Interviewer: The target is a single-stranded DNA-binding protein from Bacillales: MDCLKLAIQEVENLNPGEMFLVKDLFKGYEWNRLAIGDRRSLGALFLHEVKYGELSGVIEIGIKSSANQQQYKKR

The starting antibody Fv, numbered sequentially along its heavy (HC) and light (LC) chains, is: VH: QVQLVQSGAEVKKPGASVKVSCKAFGYTFTNSIMHWVRQAPGQGLEWVGWIHVYLGKTRYAQKFQGRVTMTRDTSISTAYMELSRLRSDDTAVYYCARGNLFLGSALDSWGQGTMVTVSS VL: DIQMTQSPSSVSASVGDRVTIACQASQYIDDELNWYQQRPGKAPQLLIYKATSLHSGVPSRFSGSGSGTDFTLTINSLQPEDFATYYCQQPGRKADTFGGGTKLEIK

Predicted structure:
Amino acid sequence: MDCLKLAIQEVENLNPGEMFLVKDLFKGYEWNRLAIGDRRSLGALFLHEVKYGELSGVIEIGIKSSANQQQYKKR
Amino acid sequence: QVQLVQSGAEVKKPGASVKVSCKAFGYTFTNSIMHWVRQAPGQGLEWVGWIHVYLGKTRYAQKFQGRVTMTRDTSISTAYMELSRLRSDDTAVYYCARGNLFLGSALDSWGQGTMVTVSS
Amino acid sequence: DIQMTQSPSSVSASVGDRVTIACQASQYIDDELNWYQQRPGKAPQLLIYKATSLHSGVPSRFSGSGSGTDFTLTINSLQPEDFATYYCQQPGRKADTFGGGTKLEIK
């Protein structure tokens, strides 16, 4: 499963102003099937796209949640 | 142990193209960004661009737009940089360097460099 | 594009000295600044990432400080192996850029 591409595609379905975590871009069972290392790699790859890649200017970086997960906002 | 091994030195005439390879060892190649950085003799470091190994997308420094192409082959963990329409001021050592996603995209591993000499 | 200005371009110092090297960004870059060391004839090596974080295996005599636009690399108690050229670098949205380098020479 090409998880990074799926996550990037799902961003297009968000309305402006919506707050999210990377896991919110997947169904719960799809997310739960990923190994923990793959979840961490996906998170890092997604953050790179927000900072430097194709999501730059589309997604705002928020503060981390109390569970230390990177929060994002659709512009 | 992370290691980047580059192809050997090249001597080219003006107007030619060069393609430098960079083979990665000791990490998951697709979980990385590969940068290319050059250094003319006696000069500083100059960023050429990067390729997102997972997506295949690229970013190039403005001065190289239209002359550089970065690609990768994930089946052999190898990145490539091709520079066309070479001129004498392209003479430099060309490095590949891994952008580590967990270190703020810092370039934490560098290839040994490939000398490209452009002379008539 | 963001321009990175390093100063000084060179510095002469003795073993045991403390040296500071400055790097200034033309725009706010928060803490997105890295430092590299390049010994003659060698590939660069990462020293500091995210302005202040010491890379694994780098001696504690190296430290980084700053945020925003003004950054400093400090080398306490110089050793013979520290005579090299130092570069700052910012990863950018459109383009990465390096500073012009600071050559640290023995005097």

Designer: Every structure and binding outcome here is predicted, and none is measured.

Interviewer: HC Asn31 hydrogen-bonds to target Ser41, and HC Ile33 rests against target His48. Is HC p.Asn31Leu with p.Ile33Ala enhancing, neutral or detrimental?

Designer: Strongly detrimental in the prediction, with no reliable pose. Losing the hydrogen bond, the packing or both could be responsible.

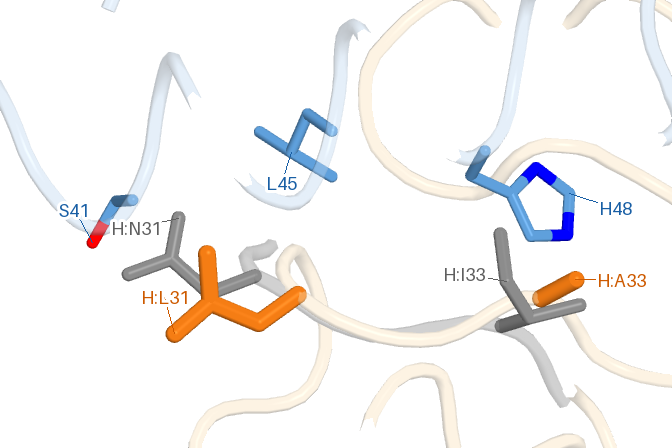
HC p.Asn31Leu and p.Ile33Ala, old side chains gray and new orange, with target Ser41, Leu45 and His48 in blue. Throughout, dashed lines are the polar contacts of just the one model drawn; the text goes by what most predictions agree on, which may be fewer bonds.

Interviewer: HC Ile33 meets target His48, while HC Ser105 grazes target His48 and Tyr52. Does HC p.Ile33Asp with p.Ser105Thr bind more tightly?

Designer: No, predicted binding is far weaker, and the placement is uncertain. Burying a charge where isoleucine sat may be costly.

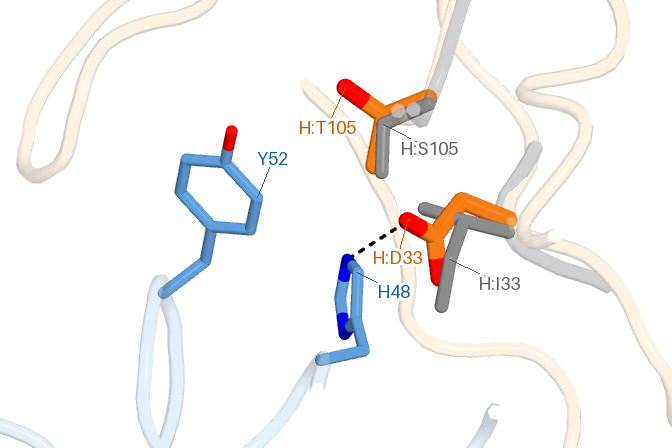
HC p.Ile33Asp and p.Ser105Thr beside target His48 and Tyr52.

Interviewer: HC Tyr54 hydrogen-bonds to the target's Asp2 and Cys3 backbone and touches its Leu4 and Leu45. HC Gly104 brushes target Tyr52. Is HC p.Tyr54Arg with p.Gly104Lys better, worse or equivalent?

Designer: A much worse predicted binder, without a dependable pose. Lysine may not fit in glycine's space, but the two effects can't be separated.

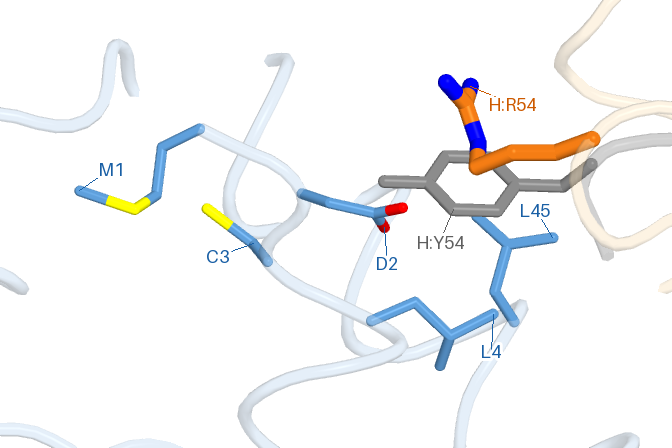
HC p.Tyr54Arg, overlaid on the earlier pose, near target Asp2, Cys3, Leu4 and Leu45.

Interviewer: HC Leu55 nestles against target Leu4, Lys5 and Glu49. Rank HC p.Leu55Trp against the starting design.

Designer: The start is predicted to bind far more strongly. The mutant has no convincing pose, perhaps because tryptophan is too bulky here.

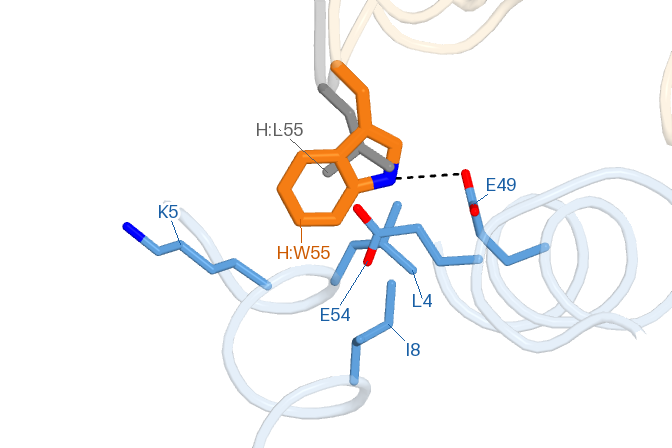
HC p.Leu55Trp among target Leu4, Lys5, Ile8 and Glu49.

Interviewer: HC p.Asn31Pro with p.Tyr54His replaces the hydrogen-bond partners of target Ser41 and Asp2. How does predicted affinity change?

Designer: It falls sharply, leaving no trustworthy contacts to read. Proline may distort its loop, or histidine may cover the target's leucines poorly.

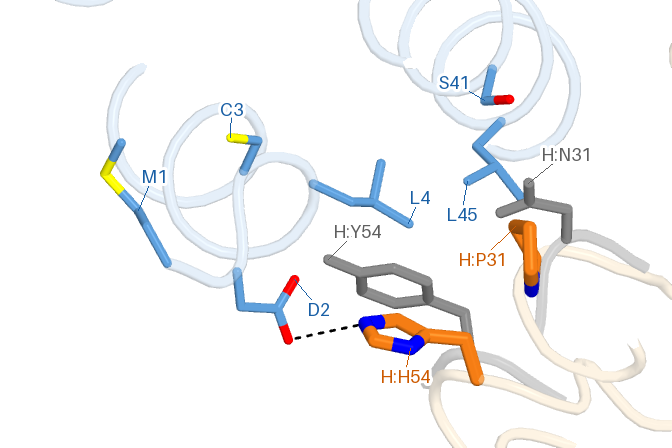
HC p.Asn31Pro and p.Tyr54His with target Asp2, Leu4, Ser41 and Leu45.

Interviewer: HC His52, in CDR-H2, hydrogen-bonds to target Glu49. How would you classify HC p.His52Asn?

Designer: Strongly enhancing, by prediction, so it becomes the best design so far. The bond persists, while HC Asn31 gains packing with target Ser41 and Leu45, and HC Trp50 with target Tyr52. Exchanging a ring for an amide may let these neighbours settle closer.

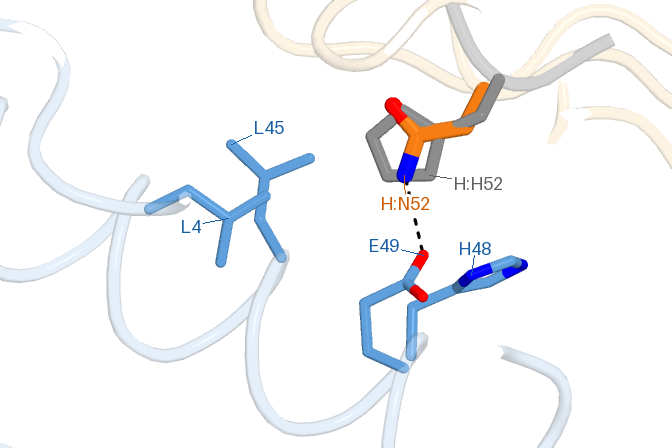
HC p.His52Asn near target Leu45, His48 and Glu49.

Interviewer: In that design, HC Lys57 forms a salt bridge with target Glu54, and HC Phe102 lies against target Arg40 and Ala44. Does HC p.Lys57Thr with p.Phe102Gly tighten binding?

Designer: No, modelled binding is weaker. Threonine only skims target Glu54 and glycine makes no lasting contact, though HC Trp50 reaches target Gly53. Losing the aromatic packing is a plausible cause.

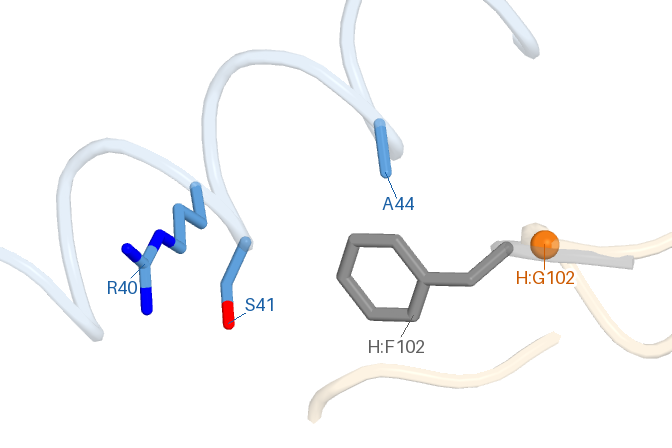
HC p.Phe102Gly opposite target Arg40, Ser41 and Ala44.

Interviewer: HC Tyr54 now hydrogen-bonds to the target's Asp2 and the backbone of its Cys3 and Leu4. Evaluate HC p.Tyr54Lys.

Designer: A worse predicted binder. Lysine keeps the packing against target Asp2, Leu4 and Leu45, but probably suffers because no polar contact replaces those bonds.

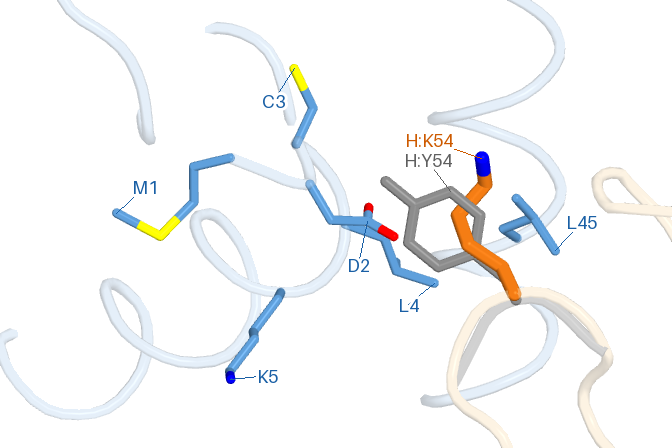
HC p.Tyr54Lys beside target Asp2, Cys3, Leu4 and Leu45.

Interviewer: HC Trp50 leans on target His48 and Tyr52. Which binds more strongly, HC p.Trp50Gln or the best design so far?

Designer: The best design so far, as computed. Glutamine hardly reaches target His48, suggesting that those two rings need a broad aromatic partner.

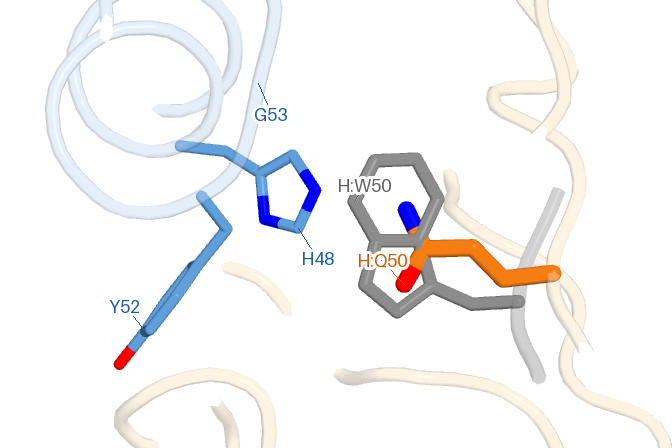
HC p.Trp50Gln with target His48, Tyr52 and Gly53.

Interviewer: HC p.Tyr54Phe removes the hydroxyl near target Asp2, and LC p.Arg93Ser replaces a residue hydrogen-bonded to target Ser56. What happens to affinity with both?

Designer: Predicted affinity drops steeply. Phenylalanine keeps the packing, while serine only brushes target Lys51, Tyr52 and Ser56. Hydrogen bonds vanish at both sites, and either loss could matter.

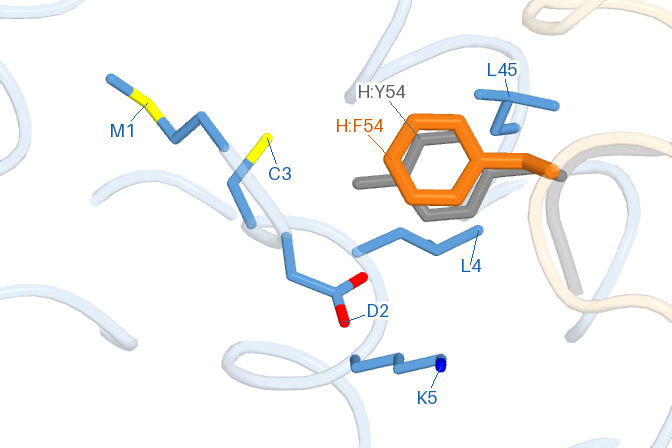
HC p.Tyr54Phe near target Asp2, Cys3, Leu4 and Leu45.

Interviewer: HC Asn52 bonds to target Glu49, and HC Tyr54 to target Asp2 and the nearby backbone. Classify HC p.Asn52Gln with p.Tyr54Arg.

Designer: Enhancing in the prediction, and both are carried forward. Glutamine keeps the bond and touches target Leu45. Arginine retains the packing and forms a salt bridge with target Asp2, which may offset the lost backbone bonds. It fared badly in different company earlier, so neither substitution gets sole credit.

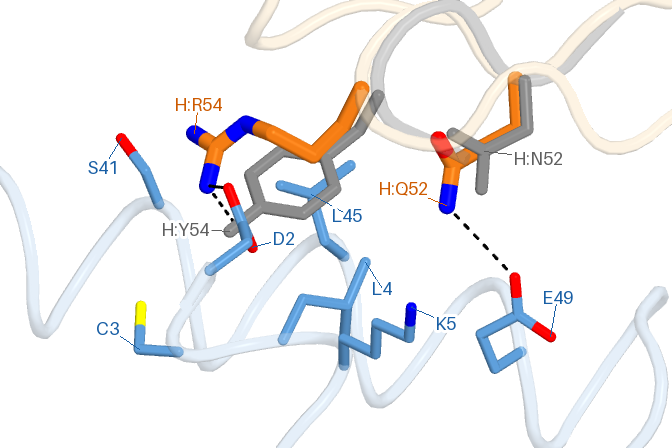
HC p.Asn52Gln and p.Tyr54Arg with target Asp2, Leu4, Leu45 and Glu49.

Interviewer: HC Trp50 still covers target His48 and Tyr52, and LC Glu32 pairs with target Lys51. Does HC p.Trp50Ser with LC p.Glu32Val bind more tightly?

Designer: No, binding is expected to be far weaker, and no clear pose emerges. Giving up both an aromatic surface and a charge pair probably costs too much.

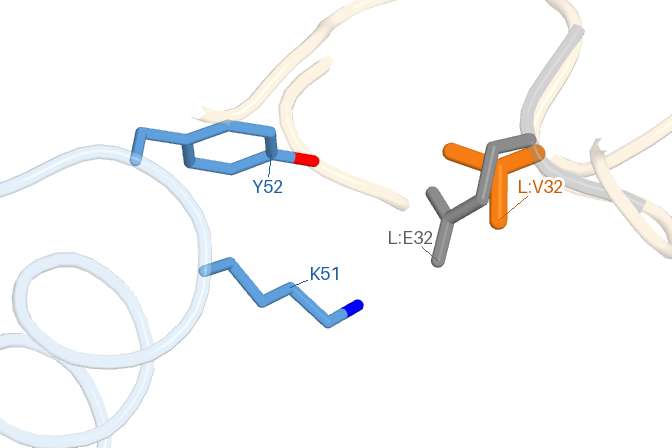
LC p.Glu32Val, overlaid on the earlier pose, beside target Lys51 and Tyr52.

Interviewer: HC Arg59 hydrogen-bonds to the backbone of target Tyr52. Is HC p.Arg59Tyr better, worse or equivalent?

Designer: Much worse, as modelled, with no reliable placement. A rigid ring may be unable to reproduce flexible arginine's bond.

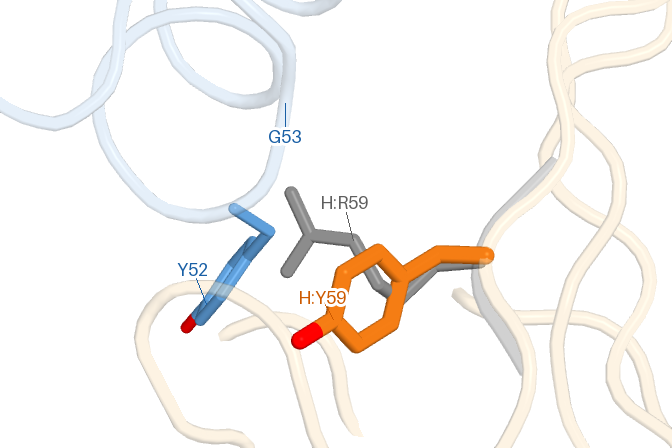
HC p.Arg59Tyr, overlaid on the earlier pose, near target Tyr52 and Gly53.

Interviewer: HC Lys57 touches target Glu49 and pairs with target Glu54, while HC Leu101 contacts target Ala44, Leu45 and His48. Rank HC p.Lys57Thr with p.Leu101Ile against the best design so far.

Designer: The mutant is predicted to be stronger, and both substitutions stay. Threonine rests against target Glu54, and isoleucine against target Ala44 and Leu45. HC Leu55 trades target Asp2 for Ile8 and Glu49, and HC Phe102 adds target Ser41. This repacking may outweigh the lost salt bridge, though neither substitution is isolated.

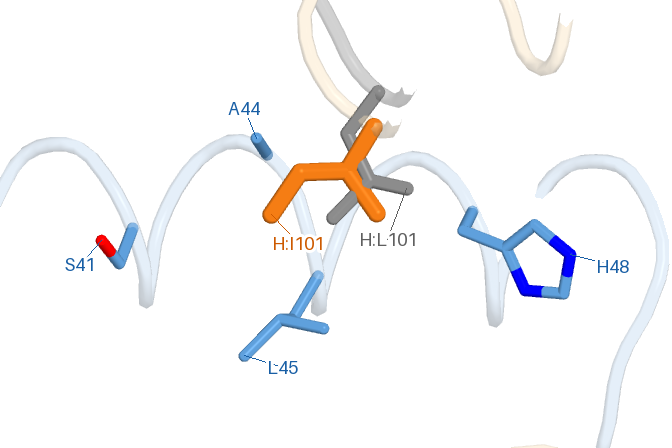
HC p.Leu101Ile among target Ser41, Ala44, Leu45 and His48.

Interviewer: LC Glu32 has a salt bridge to target Lys51 and a hydrogen bond to target Tyr52. Describe the effect of LC p.Glu32Trp.

Designer: Predicted affinity falls a long way. Tryptophan finds no stable contact, the pose shifts, and HC Leu55 loses target Ile8. The glutamate probably helps hold the antibody in position.

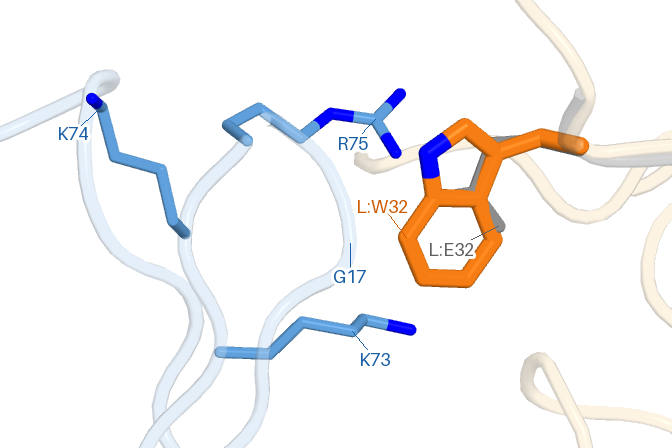
LC p.Glu32Trp, with the old binder overlaid on the new pose, near target Gly17, Lys73, Lys74 and Arg75.

Interviewer: Which design is best overall?

Designer: The one carrying HC p.His52Gln, p.Tyr54Arg, p.Lys57Thr and p.Leu101Ile, predicted to bind far better than the start: VH: QVQLVQSGAEVKKPGASVKVSCKAFGYTFTNSIMHWVRQAPGQGLEWVGWIQVRLGTTRYAQKFQGRVTMTRDTSISTAYMELSRLRSDDTAVYYCARGNIFLGSALDSWGQGTMVTVSS VL: DIQMTQSPSSVSASVGDRVTIACQASQYIDDELNWYQQRPGKAPQLLIYKATSLHSGVPSRFSGSGSGTDFTLTINSLQPEDFATYYCQQPGRKADTFGGGTKLEIK

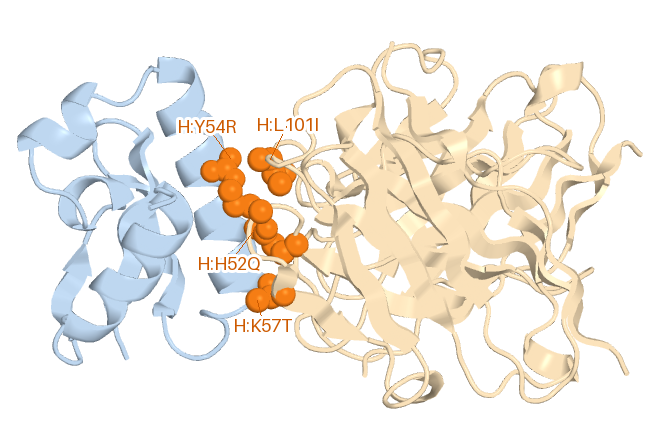
The final complex, target pale blue and binder pale orange, with side chains that differ from the start as orange spheres.

Interviewer: What does this target want from a binder?

Designer: The predictions favor hydrophobic cover along the target helix from Arg40 to Tyr52: aromatics at HC 50 and 102, and branched aliphatics at HC 33 and 101. Leucine at HC 55 suits the neighbouring target Leu4 and Ile8.

Around that core, they favor specific polar partners: an amide at HC 52 for target Glu49, arginine at HC 59 for the target backbone, and glutamate at LC 32 for target Lys51. HC 54 should both pack and bond to target Asp2, as tyrosine does, or arginine alongside HC Gln52. The salt bridge at HC 57 appears dispensable alongside HC Ile101.

They disfavor bulky rings at HC 55, HC 59 and LC 32, shrinking the aromatic contacts, and removing polar bonds without gaining something in return.